# Swapping side chains on a minibinder for a tail assembly chaperone

The target is a tail assembly chaperone: MSKLVTSATPLEKVEYFRRGDGLADIWLREDIKQVQHLGTDGTETTEYTAQETYLCRDLTEQEAVEQFDSLIQSAEIESMDDKERIAQLEQQAVDNATAIAALYEAQLTTASANDAGAKEQA

The starting minibinder, our first template: GYIIIKVKYDGKDFELKLPEYPYEYKDYDEYVYVVEAESEDGIEYRLILGFEKDNEELYLKKFYRIN

The two are predicted to dock like this:
Amino acid sequence: MSKLVTSATPLEKVEYFRRGDGLADIWLREDIKQVQHLGTDGTETTEYTAQETYLCRDLTEQEAVEQFDSLIQSAEIESMDDKERIAQLEQQAVDNATAIAALYEAQLTTASANDAGAKEQA
Amino acid sequence: GYIIIKVKYDGKDFELKLPEYPYEYKDYDEYVYVVEAESEDGIEYRLILGFEKDNEELYLKKFYRIN
Repeated sequence: MSKLVTSATPLEKVEYFRRGDGLADIWLREDIKQVQHLGTDGTETTEYTAQETYLCRDLTEQEAVEQFDSLIQSAEIESMDDKERIAQLEQQAVDNATAIAALYEAQLTTASANDAGAKEQA
Repeated sequence: GYIIIKVKYDGKDFELKLPEYPYEYKDYDEYVYVVEAESEDGIEYRLILGFEKDNEELYLKKFYRIN
């Protein structure tokens, strides 16, 4: 039901995209945490984690925000929406190990540099 | 068969091999694409891509690692 997600940038509580078929894809995030990693060279990097629940509903973004807690509780009804997610599930992963690692490292480096710059400007 | 898409981030280009074109969201005046990909290590990733109409390029908006 919920999955652990990790990001190099801050996580939003609600992520929302309206589909072309009149439904919306909605990711709801709980227990958003900031995790600090201290490298051997003293470099500090930051990651963000959360427990993420996916729903597909005919809701506006404001309604998803307002109904957050009830939508989390309705996650067991998510099985009724599996048919509507079939097109997304047909997205088959292709082995992109090198590109994925490079993209993630680039995002981590950029996020850490931004944090360091903000602190240095104090 | 696969397609190759080029994703721009921080002034650099990254190539991803996808079995098909990613799912398109039509959100007002913006096109957004969601890619779910898996590395050789079996770790799942979700990328949120934006589309720049003037140069027809995809760029990385968000990157998630999923467990």

Every structure and every verdict on binding here comes from prediction, with nothing measured.

## Design 1: Phe14Thr, Val34Met, Glu36Asp

Threonine in place of Phe14, methionine in place of Val34 and aspartate in place of Glu36 give a large predicted loss. In the template, Phe14 rests against the target's Ala102 and Leu103, while the other two have no stable partner. Threonine offers much less hydrophobic surface, but this design cannot be placed reliably on the target, so the cause stays open.

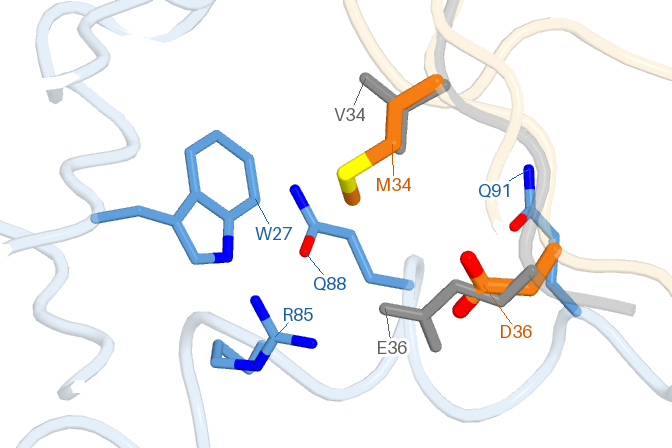
Val34Met and Glu36Asp overlaid on the template's pose, with old side chains gray, new ones orange, and target residues Trp27, Arg85, Gln88 and Gln91 blue. Dashes in these pictures mark polar contacts in a single prediction; the text counts only contacts that most of the models share.

## Design 2: Phe14Tyr, Leu16Asn, Glu20Arg

Tyrosine in place of Phe14, asparagine in place of Leu16 and arginine in place of Glu20 are expected to hurt. The binder shifts, with position 14 leaving the target's Ala102 and Leu103 and position 16 leaving its Asn96. Loop position 20 has no lasting contact either way. Making two packing residues more polar may be the cost.

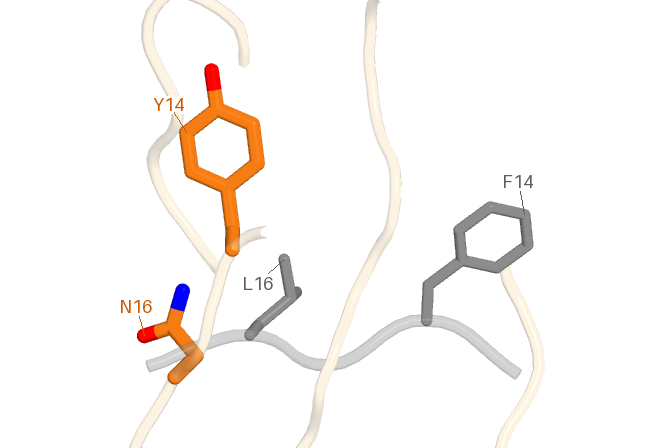
Leu16Asn and Phe14Tyr, with the template overlaid on the new pose and no target residue close enough to draw.

## Design 3: Glu15Tyr, Glu40Asp, Lys62Tyr

With tyrosine in place of Glu15, aspartate in place of Glu40 and tyrosine in place of Lys62, the predicted loss is large. The binder's Lys62 forms salt bridges with the target's Glu12 and Glu15, which a neutral tyrosine cannot do. The binder's own Glu15 only grazes target Ala99, and its Glu40 leans on target Ala97. Lost charge pairing could matter, though no dependable pose emerges to confirm it.

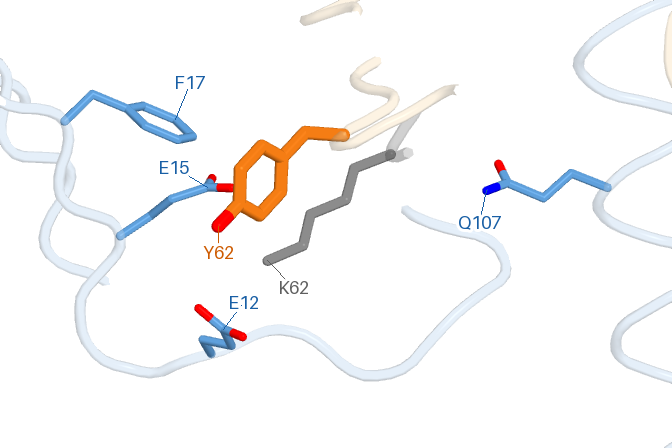
Lys62Tyr overlaid on the template's pose, near target Glu12, Glu15, Phe17 and Gln107.

## Design 4: Lys6Phe, Ile48Asn

Phenylalanine in place of Lys6 and asparagine in place of Ile48 bring a predicted gain, making this the new template. Position 6 has no steady partner before or after. On strand 5, position 48 trades packing against the target's Phe17 for a hydrogen bond to its Glu15, a job that suits an amide.

The pose also shifts. The binder's Tyr23 picks up target Phe17, Arg18 and Asp25, while its Tyr25 loses packing on target Arg19 and a hydrogen bond to Asp25. The gain could come from Asn48's bond or from this wider rearrangement.

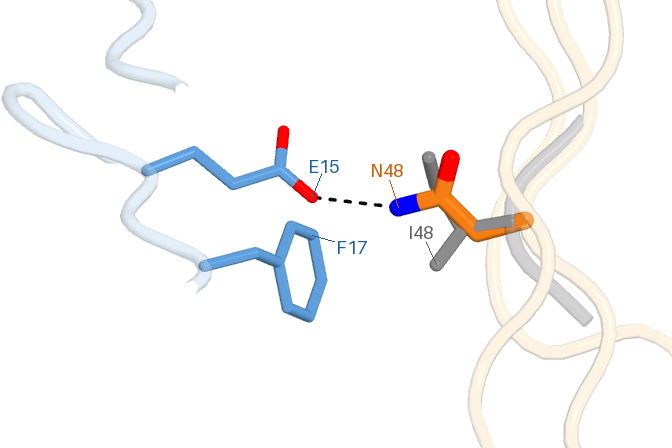
Ile48Asn beside the target's Glu15 and Phe17.

## Design 5: Phe63Tyr, Ile66Phe

Putting tyrosine in place of Phe63 and phenylalanine in place of Ile66, both on strand 6, is expected to hurt. In the current template, Phe63 only brushes target Thr6 and Ser7; Tyr63 makes a backbone hydrogen bond to Ser7 and meets target Ala8. Phe66 keeps isoleucine's target partners, Lys3 and Val5. However, the binder's Tyr64 leaves Ser7, and its Asn67 loses a backbone hydrogen bond with target Leu4. The bulkier side chains may disturb the pairing between binder and target strands.

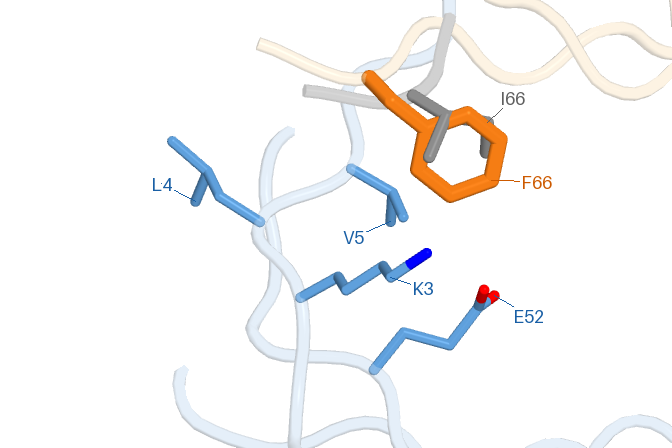
Ile66Phe with target Lys3, Leu4, Val5 and Glu52.

## Design 6: Tyr23Lys, Val32Leu

Lysine in place of Tyr23 and leucine in place of Val32 produce a large predicted loss. The template's Tyr23 lies against target Phe17, Arg18, Arg19 and Asp25, hydrogen bonding to the last, and its Val32 also touches Phe17. Both swaps therefore alter the packing around one aromatic ring. Without a trustworthy pose, their effects cannot be separated.

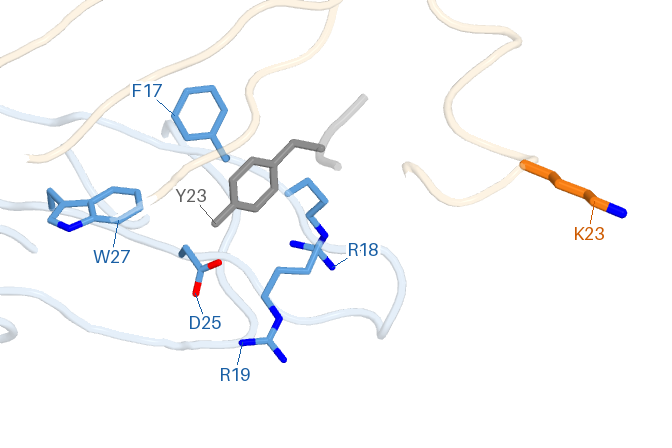
Tyr23Lys overlaid on the template's pose, near target Phe17, Arg18, Arg19, Asp25 and Trp27.

## Design 7: Lys8Asn, Leu18Val

Asparagine in place of Lys8 and valine in place of Leu18 are expected to help, and both join the template. These positions, on strands 1 and 2, make no stable target contact before or after, so the effect appears indirect. The binder's Tyr9 now reaches target Ala8, and its Tyr25 recovers packing on target Arg19 and the hydrogen bond to Asp25. In exchange, Tyr23 gives up the contacts it gained in design 4.

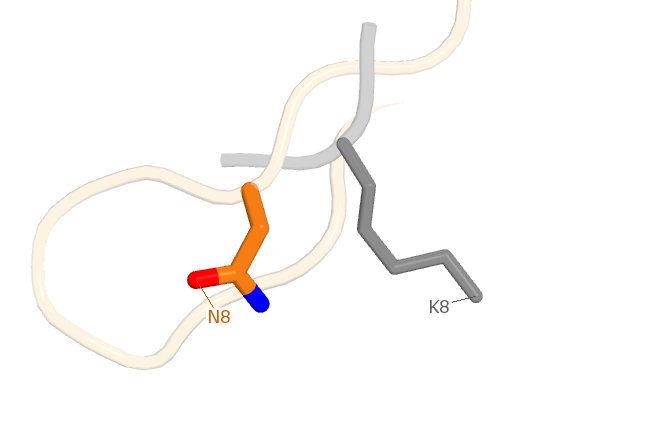
Lys8Asn, with no target residue near enough to show.

## Design 8: Tyr9Leu, Ile66Glu, Asn67Tyr

This design has leucine in place of Tyr9, glutamate in place of Ile66 and tyrosine in place of Asn67, and the predicted loss is large. In the template, Tyr9 touches target Ala8, Ile66 covers target Lys3 and Val5, and Asn67 pairs backbones with target Leu4. Glutamate might suit the lysine, but a charge against valine is probably costly. That remains a guess, since the binder finds no convincing placement.

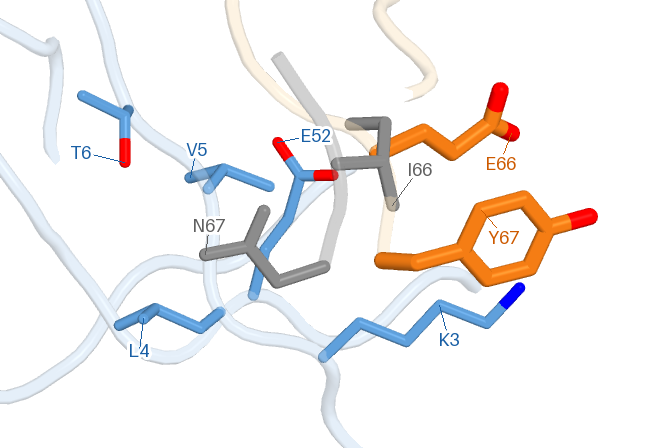
Ile66Glu and Asn67Tyr overlaid on the template's pose, along target Lys3 to Thr6 and Glu52.

## Design 9: Phe63Val, Ile66Pro

Valine in place of Phe63 and proline in place of Ile66 are expected to hurt badly. Phe63 has little target contact to lose, but Ile66 sits between two binder residues that bond to the target's backbone. Proline lacks an amide hydrogen and fits poorly in strands, so it plausibly distorts this pairing, though the resulting pose is too uncertain to tell.

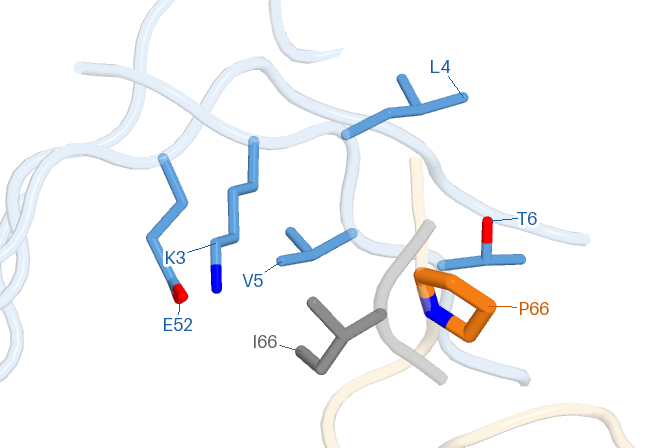
Ile66Pro overlaid on the template's pose, beside target Lys3 to Thr6 and Glu52.

## Design 10: Tyr25Phe, Phe63Leu, Ile66Gln

Combining phenylalanine in place of Tyr25, leucine in place of Phe63 and glutamine in place of Ile66 gives a large predicted loss. Phe25 lacks the hydroxyl that tyrosine offers target Asp25, and Gln66 would bring a polar group to target Val5. Either could contribute, as could losing the ring at 63, and there is no reliable pose to decide among them.

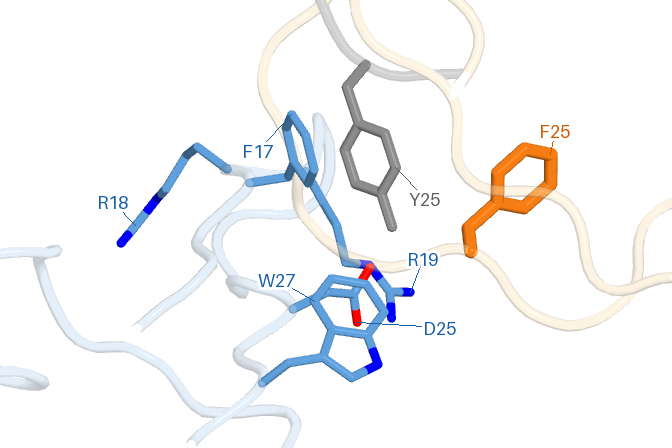
Tyr25Phe overlaid on the template's pose, near target Phe17, Arg18, Arg19, Asp25 and Trp27.

## Design 11: Tyr9Ser, Tyr23Ser, Arg65Ser

Serine in place of each of Tyr9, Tyr23 and Arg65 is expected to hurt. Position 9 lets go of target Ala8, and position 23 of target Arg19 and the Gly20 backbone. Ser65 keeps the backbone hydrogen bond with target Thr6, but loses arginine's packing there and its salt bridge to target Glu47. Serine seems too short to stand in for these side chains.

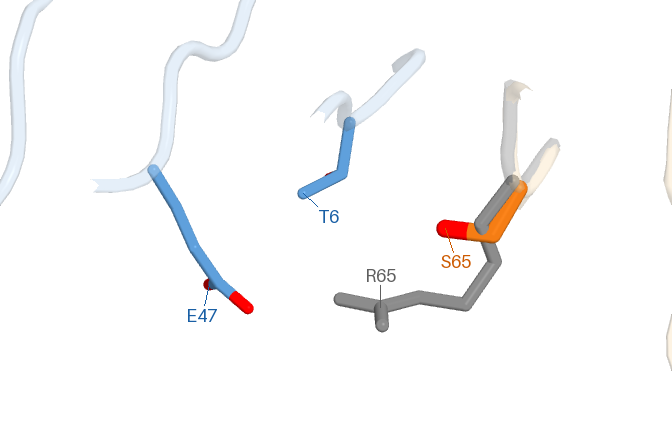
Arg65Ser with the target's Thr6 and Glu47.

## Design 12: Glu44Val, Tyr64Leu

With valine in place of Glu44 and leucine in place of Tyr64, the result is a predicted loss. Position 44 gives up only a glancing contact with target Lys3. Tyr64 does more, nestling against target Ser7, Leu11 and Arg29 and hydrogen bonding to Glu15 and Arg29. Leucine touches target Val5 and Leu11 but cannot make those bonds, a likely cost. Packing also thins at the binder's Tyr25 and Ile66, while its Lys62 gains a salt bridge to target Glu12 but approaches the like-charged Arg29.

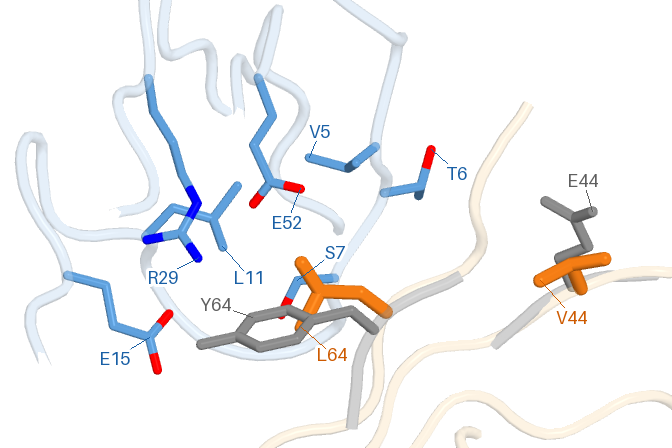
Tyr64Leu and Glu44Val among target residues including Val5, Ser7, Leu11, Glu15 and Arg29.

## Design 13: Gly50Ala, Asn55Asp

Alanine in place of Gly50 and aspartate in place of Asn55 leave predicted binding about unchanged. Neither the strand 5 position nor the loop position engages the target steadily in either form, which fits the neutral result. The template stays as it is.

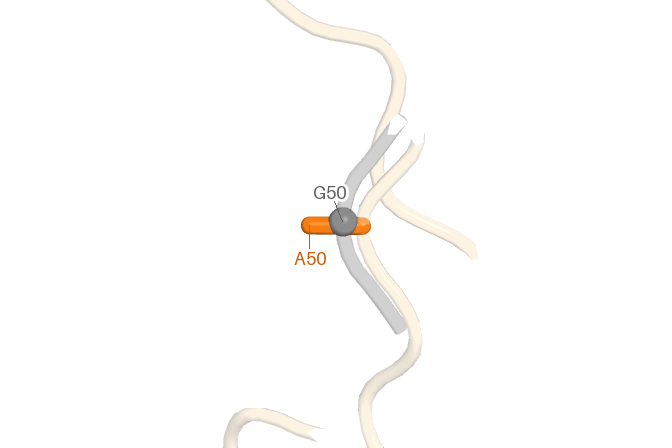
Gly50Ala, with no target residue within drawing range.

## Design 14: Arg46Lys, Phe63Trp

Lysine in place of Arg46 and tryptophan in place of Phe63 are expected to hurt greatly. The template's Arg46 lies against target Trp27 and forms a salt bridge with target Glu52, despite the target's positive Arg29 nearby. Lysine keeps the charge but lacks the flat guanidinium group that suits an aromatic neighbour, and tryptophan may crowd strand 6. With no settled pose, both explanations remain possible.

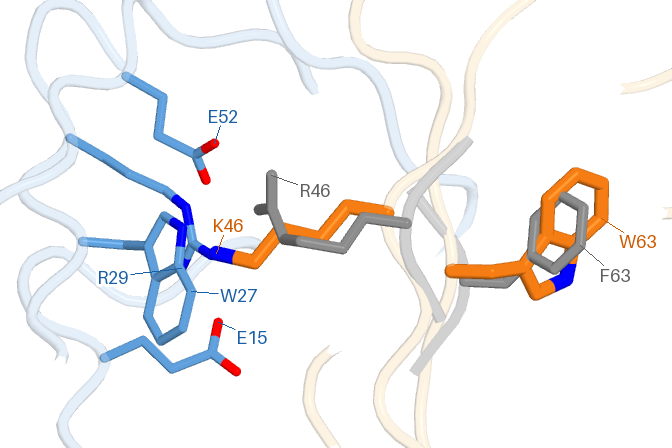
Arg46Lys and Phe63Trp overlaid on the template's pose, near target Glu15, Trp27, Arg29 and Glu52.

## Design 15: Asp10Gln, Tyr23Lys, Asn67Gln

Glutamine in place of Asp10, lysine in place of Tyr23 and glutamine in place of Asn67 yield a predicted gain, and all three enter the template. Position 10 still skims target Ala8, and position 67 keeps its packing and backbone bond with target Leu4. Lys23 exchanges tyrosine's contacts at target Arg19 and Gly20 for a salt bridge with target Asp25 and a hydrogen bond to target Tyr54.

Those bonds may explain the gain, although the swap is not isolated. The same lysine appears in design 6, suggesting that the loss there involves Leu32 or the earlier template.

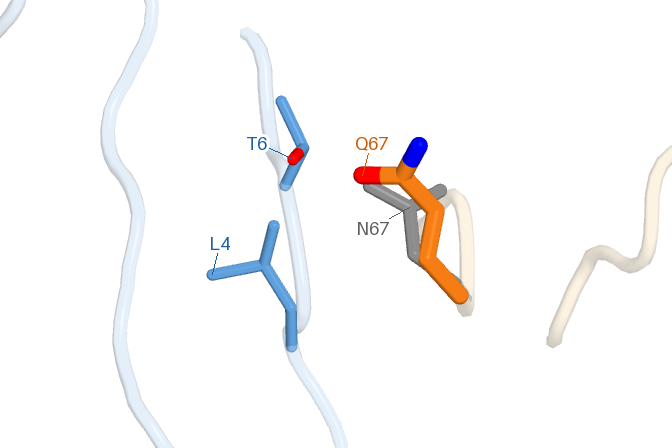
Asn67Gln beside the target's Leu4 and Thr6.

## Design 16: Gln10Asn, Val34Ala, Ile66Phe

Asparagine in place of Gln10, alanine in place of Val34 and phenylalanine in place of Ile66 add up to a large predicted loss. Gln10 hardly meets the target, but the template's Val34 now sits against target Phe17 and Trp27, where alanine could leave a gap. Phe66 may also strain the strand pairing, as suspected in design 5. No credible pose is available to check either idea.

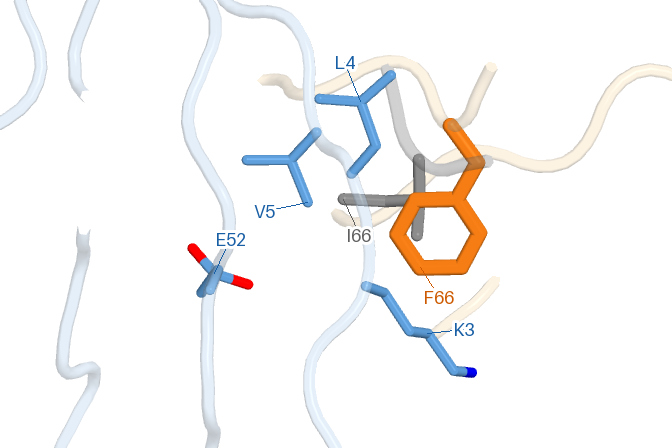
Ile66Phe near target Lys3, Leu4, Val5 and Glu52.

## What this target wants from a binder

The best overall is design 15, a large predicted gain over the start, with a confidently modelled interface. It carries Phe6, Asn8, Gln10, Val18, Lys23, Asn48 and Gln67.

Its sequence: GYIIIFVNYQGKDFELKVPEYPKEYKDYDEYVYVVEAESEDGIEYRLNLGFEKDNEELYLKKFYRIQ

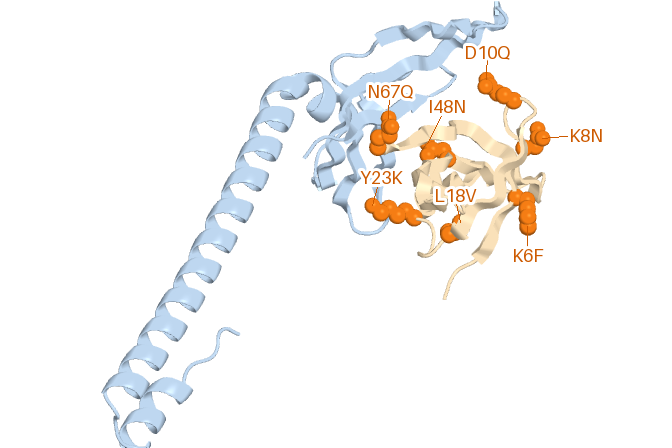
The final complex, with the target pale blue, the binder pale orange and side chains that differ from the start as orange spheres.

The predictions favor a binder strand that pairs with the target's Leu4 and Thr6 through the backbones of positions 67 and 65. Along it, they favor tyrosine at 64 for packing and hydrogen bonds, arginine at 65 to reach target Glu47, isoleucine at 66 over target Lys3 and Val5, and an amide side chain at 67.

Around the target's Phe17 and Trp27, the favored binder has valines at 32 and 34, tyrosine at 25 and arginine at 46. Polar pairs complete this patch: binder Lys23 and Tyr25 with target Asp25, binder Arg46 with target Glu52, and binder Asn48 with target Glu15.

The predictions disfavor designs with proline, polar or aromatic residues at 66, resized valines at 32 or 34, or lost polar groups at 25, 64 or 65. Every design replacing Phe63 also loses ground, although that residue ends up with little target contact. Since all swaps come in groups, these preferences are inferences about each position.